Q: What does it take to grip a patch of strands and loops where greasy side chains lie among polar and charged ones? The target is a VCBS repeat-containing protein from an unclassified Acinetobacter, possibly a single domain of it, and the binder is a 64-residue miniprotein.

Target: MNQQGPSKAAEQLQQAVHSYTQDQATYLKAFDDLNGDGVDDAVVLLQGPDWCGSGGCTMLIFRGLDQQEFQLVNKVTVAGPQIYVLSATSQGWKNLAVYSKGNGTVVLKFNGQAYPSNPSLLPKETAKFAPESFKLLIGQD

Starting binder: SNFELYYILIYQLRTHPKFLKQNPKLKPLYDKFVRNVEKGIDDKEQEAIFDKLDEAFNDWLFAQ

Structure prediction before any mutation:
């Protein structure tokens, strides 16, 4: 029997997102245990003209807390519409991969407090991994 | 090594088949890219091919 969906988690995430945006922004969302603590975290890609420009949209990362509450970790600007989670970790959090116009597809590595906030400024680096070591988190395939 | 990103790009093009149908002049470049990945090649030429395909795909995807 499948888990009841994250309807409480989705409601709590919406409150956290709209607390950040100060409006009724629409967004795409995905849940994943990014930091390996057994509690799902969340990745959000904001939508609409206030949060998206020619180079991409604002992505928010939330740490999941007990009782399906979410705490904002940081924002990542200029993120493309396909966000990947990788099995490799940095400082206990899974790496992410995003496209950033002007720089290309880059790996975002948690530094102990946050993911890089502007992927357009990152050097083009990768970690070795097998093809099965990534998952589409947000996006259409 | 860039193979992580190379495999992501291959996945992206496989899951968005309209891209190459609408950009058929890129097919030979993509085929070369895939063959190089299969051979384990990650030299400067392969990086340049990746950059071109990555930009073209993401420009196309963003315009959808």
């Amino acid at each position: 029997m499948n888990q009841q969906g994250p309807s409480k988690a989705a409601e709590q995430l919406q409150q956290a997102v709209h607390s950040y945006t100060q409006d009724q922004a629409t967004y795409l969302k995905a849940f994943d245990d990014l930091n390996g603590d057994g509690v799902d975290d969340a990745v959000v890609l904001l939508q609409g003209p206030d949060w998206c420009g020619s180079g991409g949209c604002t992505m928010l990362i939330f740490r999941g807390l007990d009782q399906q509450e979410f705490q904002l970790v940081n924002k990542v600007t200029v993120a493309g519409p396909q966000i990947y989670v990788l099995s490799a970790t940095s400082q206990g959090w899974k790496n992410l991969a995003v496209y950033s116009k002007g720089n290309g597809t880059v790996v975002l590595k948690f530094n102990g407090q946050a993911y890089p906030s502007n992927p357009s400024l990152l050097p083009k680096e990768t970690a070795k991994f097998a093809p099965e070591s990534f998952k589409l988190l947000i996006g259409q395939d | 090594s860039n193979f992580e990103l190379y495999y992501i790009l291959i996945y992206q093009l496989r899951t968005h088949p309209k891209f190459l149908k609408q950009n058929p002049k890129l097919k030979p470049l993509y085929d070369k890219f895939v063959r190089n990945v299969e051979k384990g090649i990650d030299d400067k030429e392969q990086e340049a091919i990746f950059d071109k395909l990555d930009e073209a795909f993401n420009d196309w995807l963003f315009a959808q």

A: A binder has to cover nonpolar surface while giving a partner to any polar group it takes away from water. The starting design, the initial baseline, has no reliable placement on the target. Every structure and outcome here is computed, and none comes from a binding measurement.

Q: What does the first step, I8→V/Q12→E in the binder's first helix, do?

A: It is predicted to weaken binding. Valine is a carbon shorter and glutamate adds a charge, but neither design settles on the target, so no contacts explain the result.

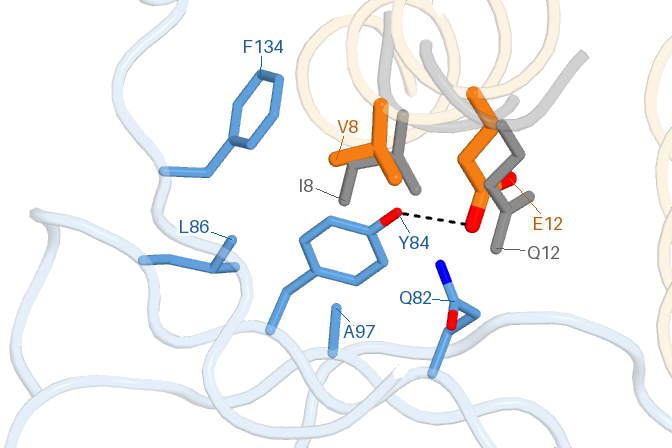
I8→V/Q12→E near target Q82, Y84 and F134, with old side chains gray, new ones orange and target residues blue. These views use one predicted model apiece and draw its polar contacts as dashes; the description keeps to bonds found in a majority of the models.

Q: And I8→R/T15→K/N58→M?

A: Predicted binding weakens. The first helix gains two positive charges and the fourth trades an amide for methionine, with no dependable complex to show which matters.

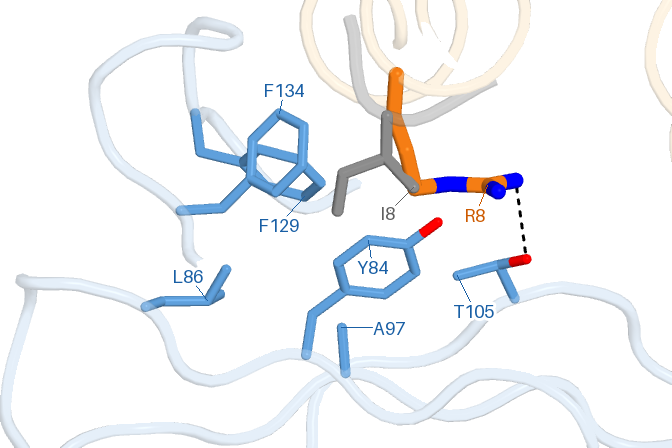
I8→R near target Y84, L86 and F129.

Q: What about Q12→N/D51→I?

A: This pair is expected to weaken binding. It shortens an amide in the first helix and removes a charge from the fourth, and the binder's position stays uncertain.

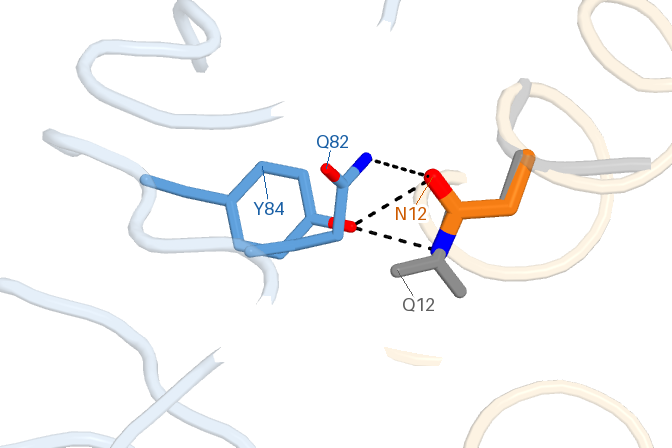
Q12→N near target Q82 and Y84.

Q: How does S1→A/I8→Q/F57→M fare?

A: Binding is modelled as weaker. The N-terminus loses a hydroxyl, position 8 turns polar and the fourth helix loses a ring, all without a defined interface.

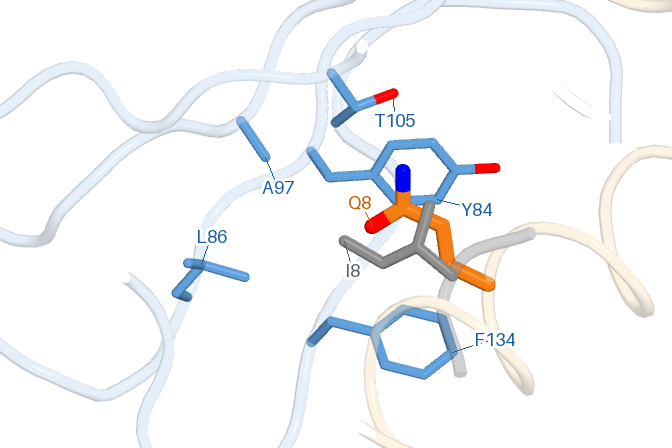
I8→Q near target Y84, L86 and F134.

Q: And S1→Q/I8→Y/D51→Y?

A: These larger side chains are predicted to weaken binding, with the binder still unplaced. Every replacement of binder I8 has come with other mutations, so the losses cannot be pinned on it.

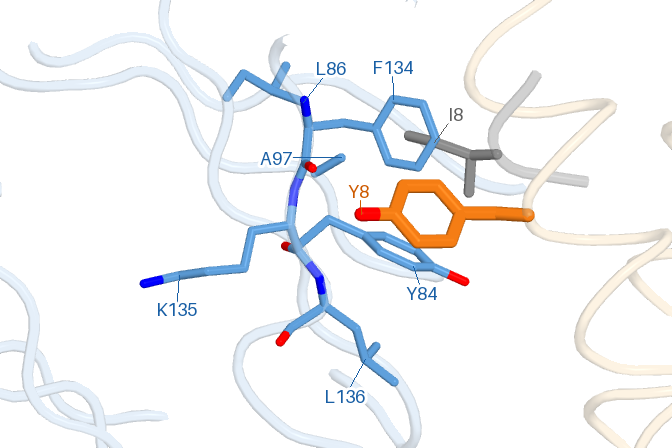
I8→Y near target Y84, F134 and L136.

Q: What happens with F3→S/E55→L?

A: Predicted binding is essentially unchanged. Removing a ring from the N-terminal loop and making the fourth helix greasier yields no clear docking, and the baseline stays.

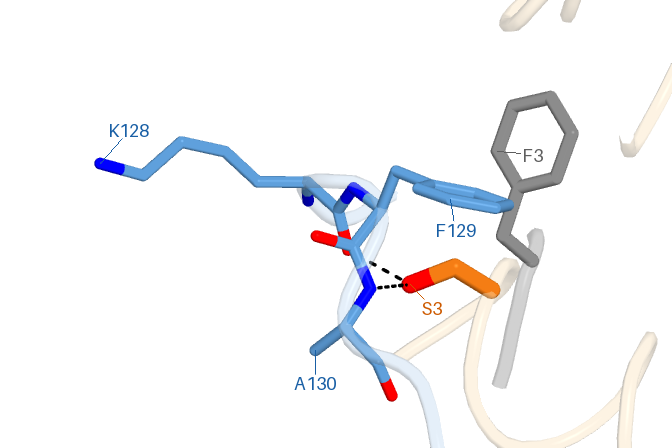
F3→S near target K128, F129 and A130.

Q: And Y11→L/D59→L?

A: The two leucines are predicted to weaken binding. They displace a phenol ring in the first helix and a carboxylate in the fourth, but the model offers no trustworthy contacts to compare.

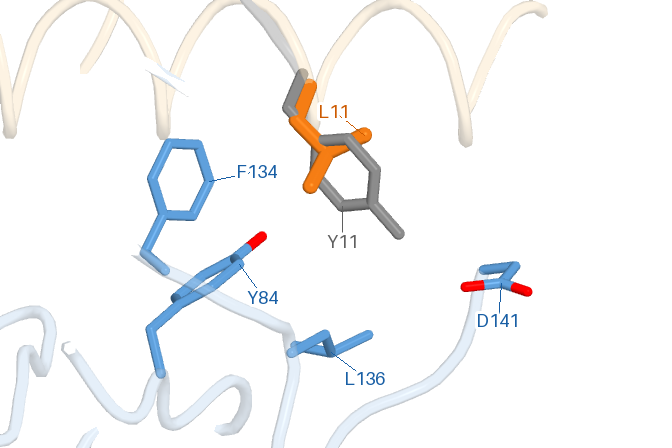
Y11→L near target Y84, F134 and D141.

Q: What does L5→T do?

A: It leaves predicted binding about the same. A smaller, more polar residue in the N-terminal loop does not settle the binder, so the starting design remains the baseline.

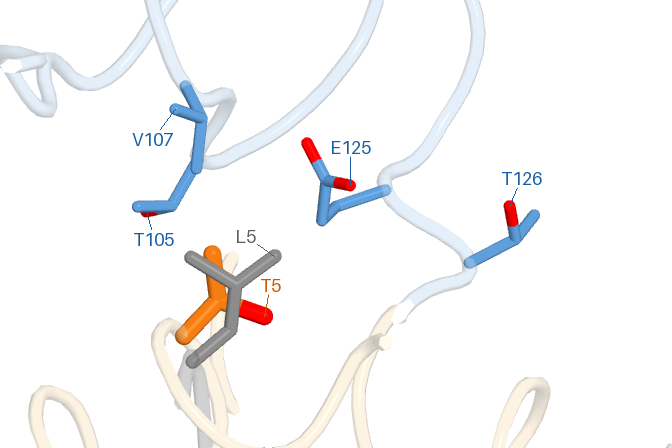
L5→T near target T105, V107 and E125.

Q: What about F3→H/D54→E?

A: This step is predicted to strengthen binding, and it becomes the baseline. The binder now has a defined position. Its H3, in the N-terminal loop, rests against target K128. Its E54, in the fourth helix, lies against target Y99, G104 and T105 and hydrogen-bonds to both the backbone and side chain of T105. Glutamate's extra methylene plausibly gives the carboxylate the reach it needs, though either mutation could be responsible for the gain.

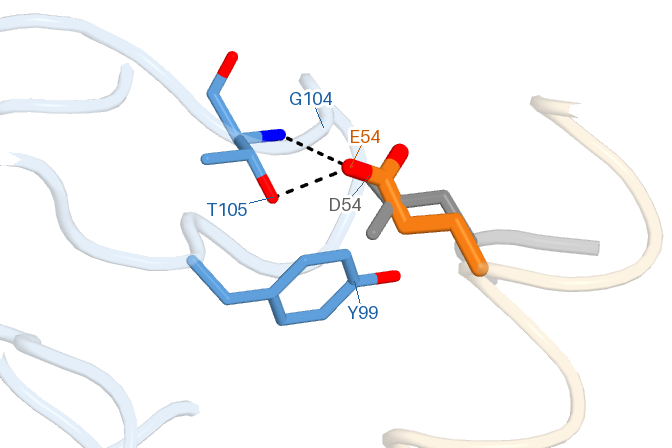
D54→E beside target Y99, G104 and T105.

Q: How does E4→M/E54→L/F62→Q compare?

A: It is predicted to weaken binding sharply, and the defined placement disappears. In the baseline, the binder's loop residue E4 touches target F129, and its F62 touches target S54. Leucine cannot reproduce the hydrogen bonds from binder E54 to target T105, a likely cost, although the three mutations are not separated.

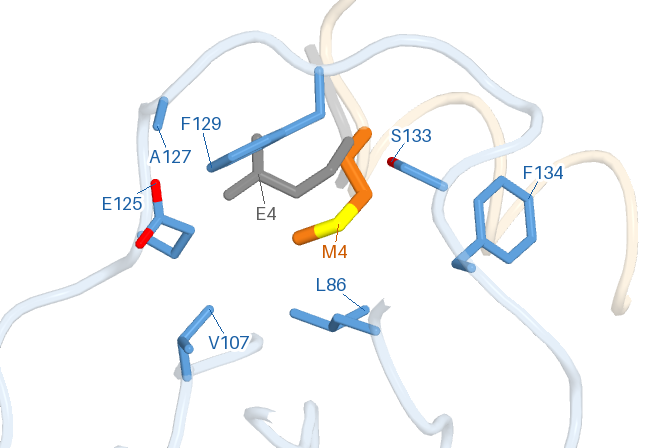
E4→M near target L86, F129 and F134.

Q: And H3→Q/H16→K?

A: Modelled binding weakens, and the docking becomes unreliable. Binder H3 meets target K128 in the baseline, while H16, just past the first helix, hydrogen-bonds to the backbone of target Q140 and leans on D141. Lysine might seem a good match for that aspartate, but a flexible chain may not replace a compact ring's directional bond. The loss could also come from position 3.

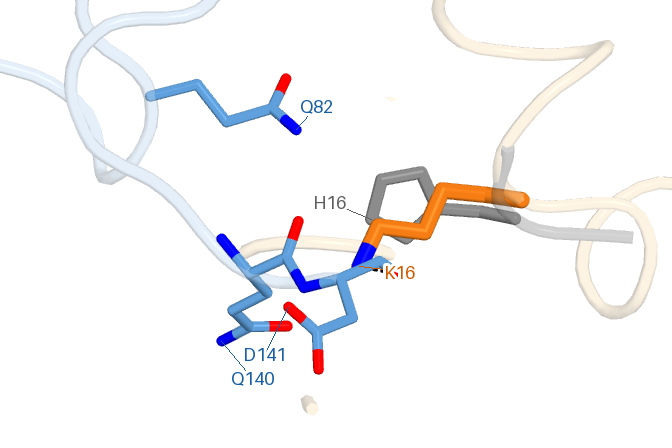
H16→K near target Q82, Q140 and D141.

Q: What does N58→Q/L61→Y/F62→L do in the fourth helix?

A: It is predicted to strengthen binding, and all three mutations carry forward. Binder Q58 keeps the asparagine's contact with target Y99 and adds a hydrogen bond to Q82. Binder Y61 covers target P81 and Q82, as leucine does, and also bonds to the Q140 backbone. Position 62 moves from target S54 to P81, a suitably nonpolar partner for leucine.

Elsewhere, binder Y11 gains contact and a hydrogen bond with target D141, while binder Q12 loses its bond to target Q82 and its contact with Y84. Longer polar reach probably helps, but the credit is shared.

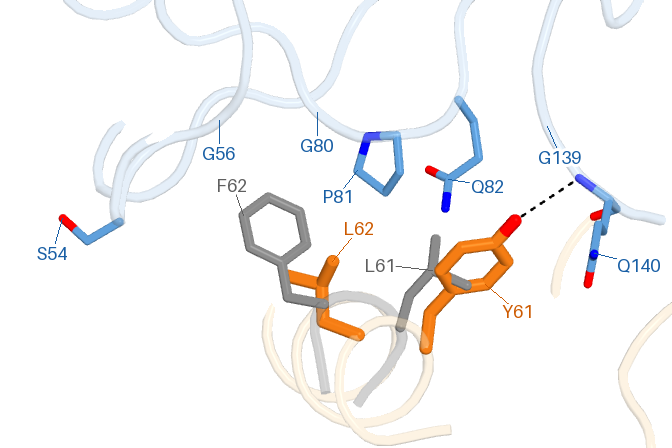
L61→Y/F62→L beside target S54, P81, Q82 and Q140.

Q: What about Y7→E/E55→L/Y61→F?

A: A large weakening of binding is predicted, with no stable placement left. In the baseline, the binder's loop residue Y7 only grazes target F134, and its E55 only grazes Y99. Phenylalanine at 61 lacks the hydroxyl available to bond with the target's Q140 backbone. That is a plausible cause, though the other mutations may contribute.

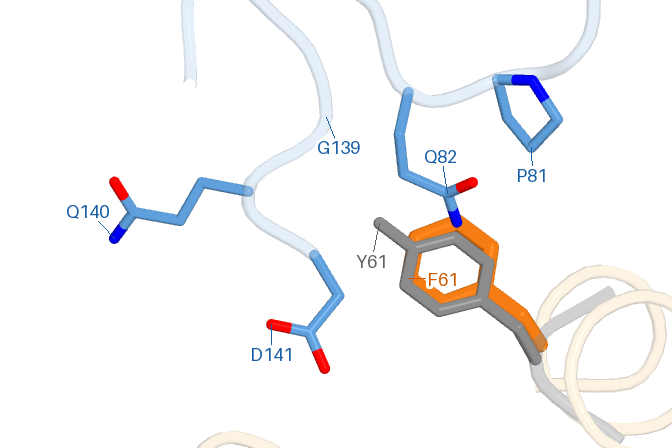
Y61→F near target P81, Q82 and Q140.

Q: And H16→Y/E55→I/Y61→W?

A: This is predicted to weaken binding, though the binder stays docked. Its W61 spreads over target P81, Q82, G139 and Q140 but loses the backbone hydrogen bond. Its Y16 loses histidine's bond too and merely brushes target G139 to D141, while position 55 remains marginal to target Y99. Binder Y11 and T15 let go of target D141, although binder Q12 regains target Y84. Bigger rings seem poor compensation for the lost polar contacts.

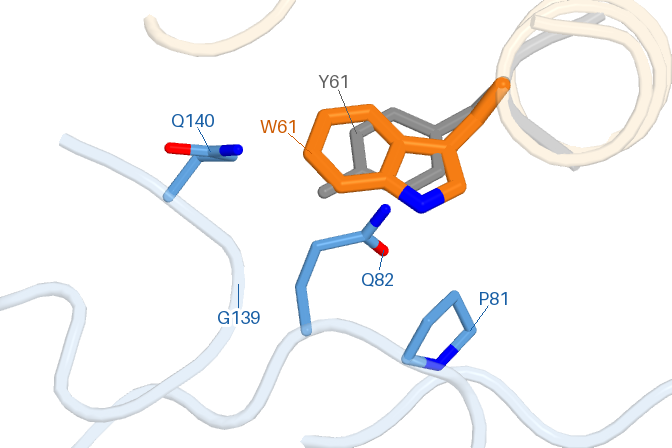
Y61→W beside target P81, Q82, G139 and Q140.

Q: What does N2→Q do in the N-terminal loop?

A: It is predicted to strengthen binding and joins the baseline. Asparagine skims target E125, T126 and A127, whereas glutamine skims K124 and E125, and binder E4 loses its contact with target L86. These contacts do not explain the gain.

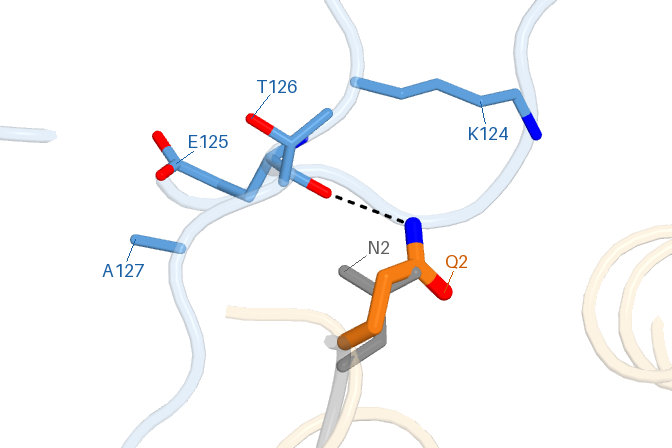
N2→Q near target K124, E125, T126 and A127.

Q: And Y11→H in the first helix?

A: Predicted binding weakens with this single mutation. Tyrosine lies against target Y84, F134 and D141 and hydrogen-bonds to D141, while histidine keeps only F134. Binder E4 recovers its contact with target L86, evidently without making up the difference. The smaller ring appears unable to span both the aromatic patch and the aspartate.

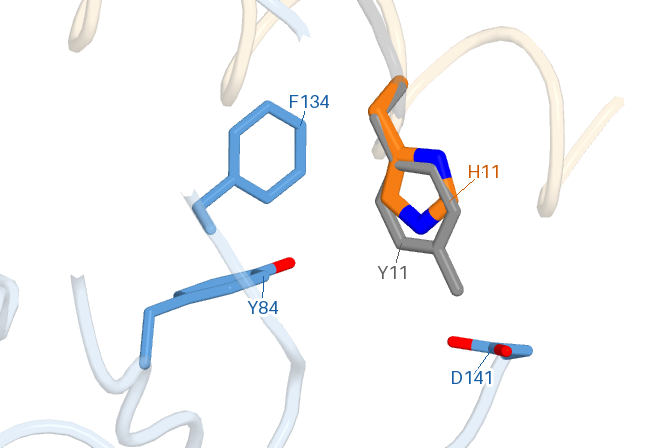
Y11→H beside target Y84, F134 and D141.

Q: What about F57→P?

A: It is predicted to weaken binding greatly, and the binder no longer docks convincingly. Binder F57 makes only glancing contact with target Q82, so the damage is probably structural. Proline lacks a backbone NH and tends to kink helices, and here it falls between the binder's contact residues E54 and Q58.

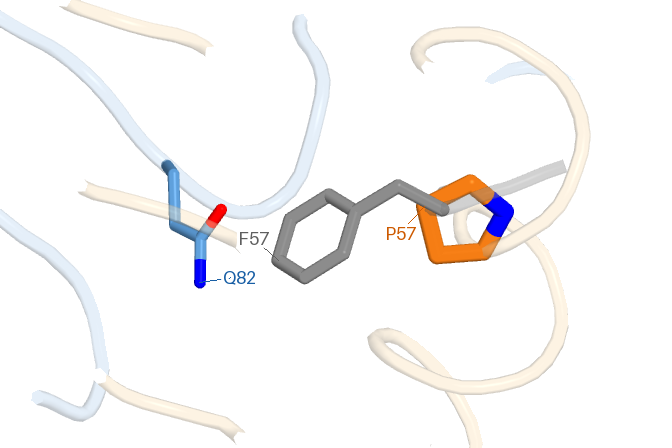
F57→P near target Q82.

Q: And F50→I, also in the fourth helix?

A: It is predicted to strengthen binding greatly and becomes the baseline. Neither side chain makes lasting contact with the target, yet the binder shifts position. Its I8 gains target F129, while its H3 leaves K128, its L5 leaves T105 and its E54 leaves G104. The smaller, branched side chain may alter the binder's own packing and let it seat better, but that is an inference.

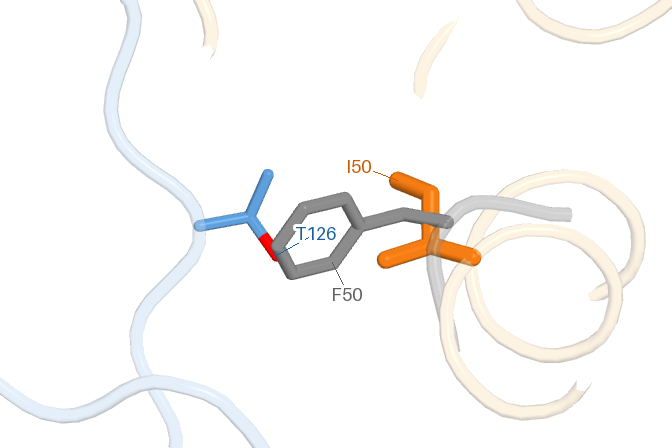
F50→I with target T126.

Q: Which design comes out best overall?

A: The one carrying N2→Q/F3→H/F50→I/D54→E/N58→Q/L61→Y/F62→L. It is predicted to bind far more strongly than the start, with a confidently modelled interface.

Final binder: SQHELYYILIYQLRTHPKFLKQNPKLKPLYDKFVRNVEKGIDDKEQEAIIDKLEEAFQDWYLAQ

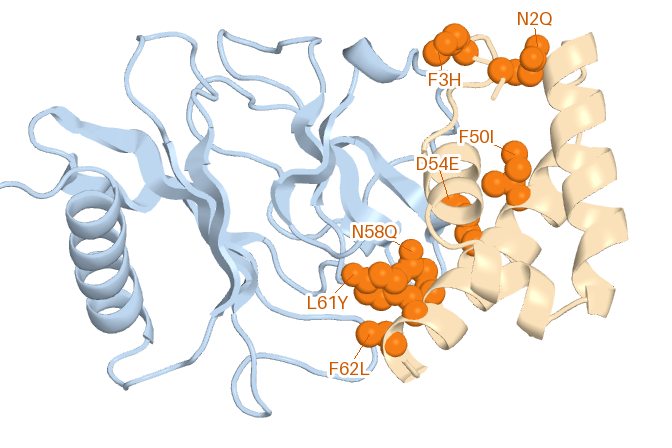
The whole final complex, with the target pale blue, the binder pale orange and side chains that differ from the start as orange spheres.

Q: So what does this target want from a binder?

A: The predictions favor a nonpolar contact patch edged with well-placed hydrogen bonds. In and around the binder's first helix, aromatic Y6 covers target F129 and P131, and aliphatic I8 meets Y84, F129 and F134. Tyrosine at 11 has the most direct support, joining target Y84 and F134 to a hydrogen bond with D141. Among the binder's polar residues, Q12 bonds to target Y84, T15 touches D141 and H16 bonds to the Q140 backbone.

Along the fourth helix, they favor an acid at 51 for a salt bridge with target K124, glutamate at 54 for T105, and glutamine at 58 for Q82 and Y99. Tyrosine at 61 both covers target P81 and bonds to the Q140 backbone, with leucine at 62 also against P81. Most of these preferences rest on modelled contacts or grouped mutations. Single mutations support glutamine at binder position 2 and isoleucine at 50, though neither holds the target directly.

The predictions argue against proline within the fourth helix and against shrinking binder Y11 to histidine. Less conclusively, they also disfavor giving up the hydrogen bonds at binder positions 16, 54 and 61 for greasier or bulkier side chains.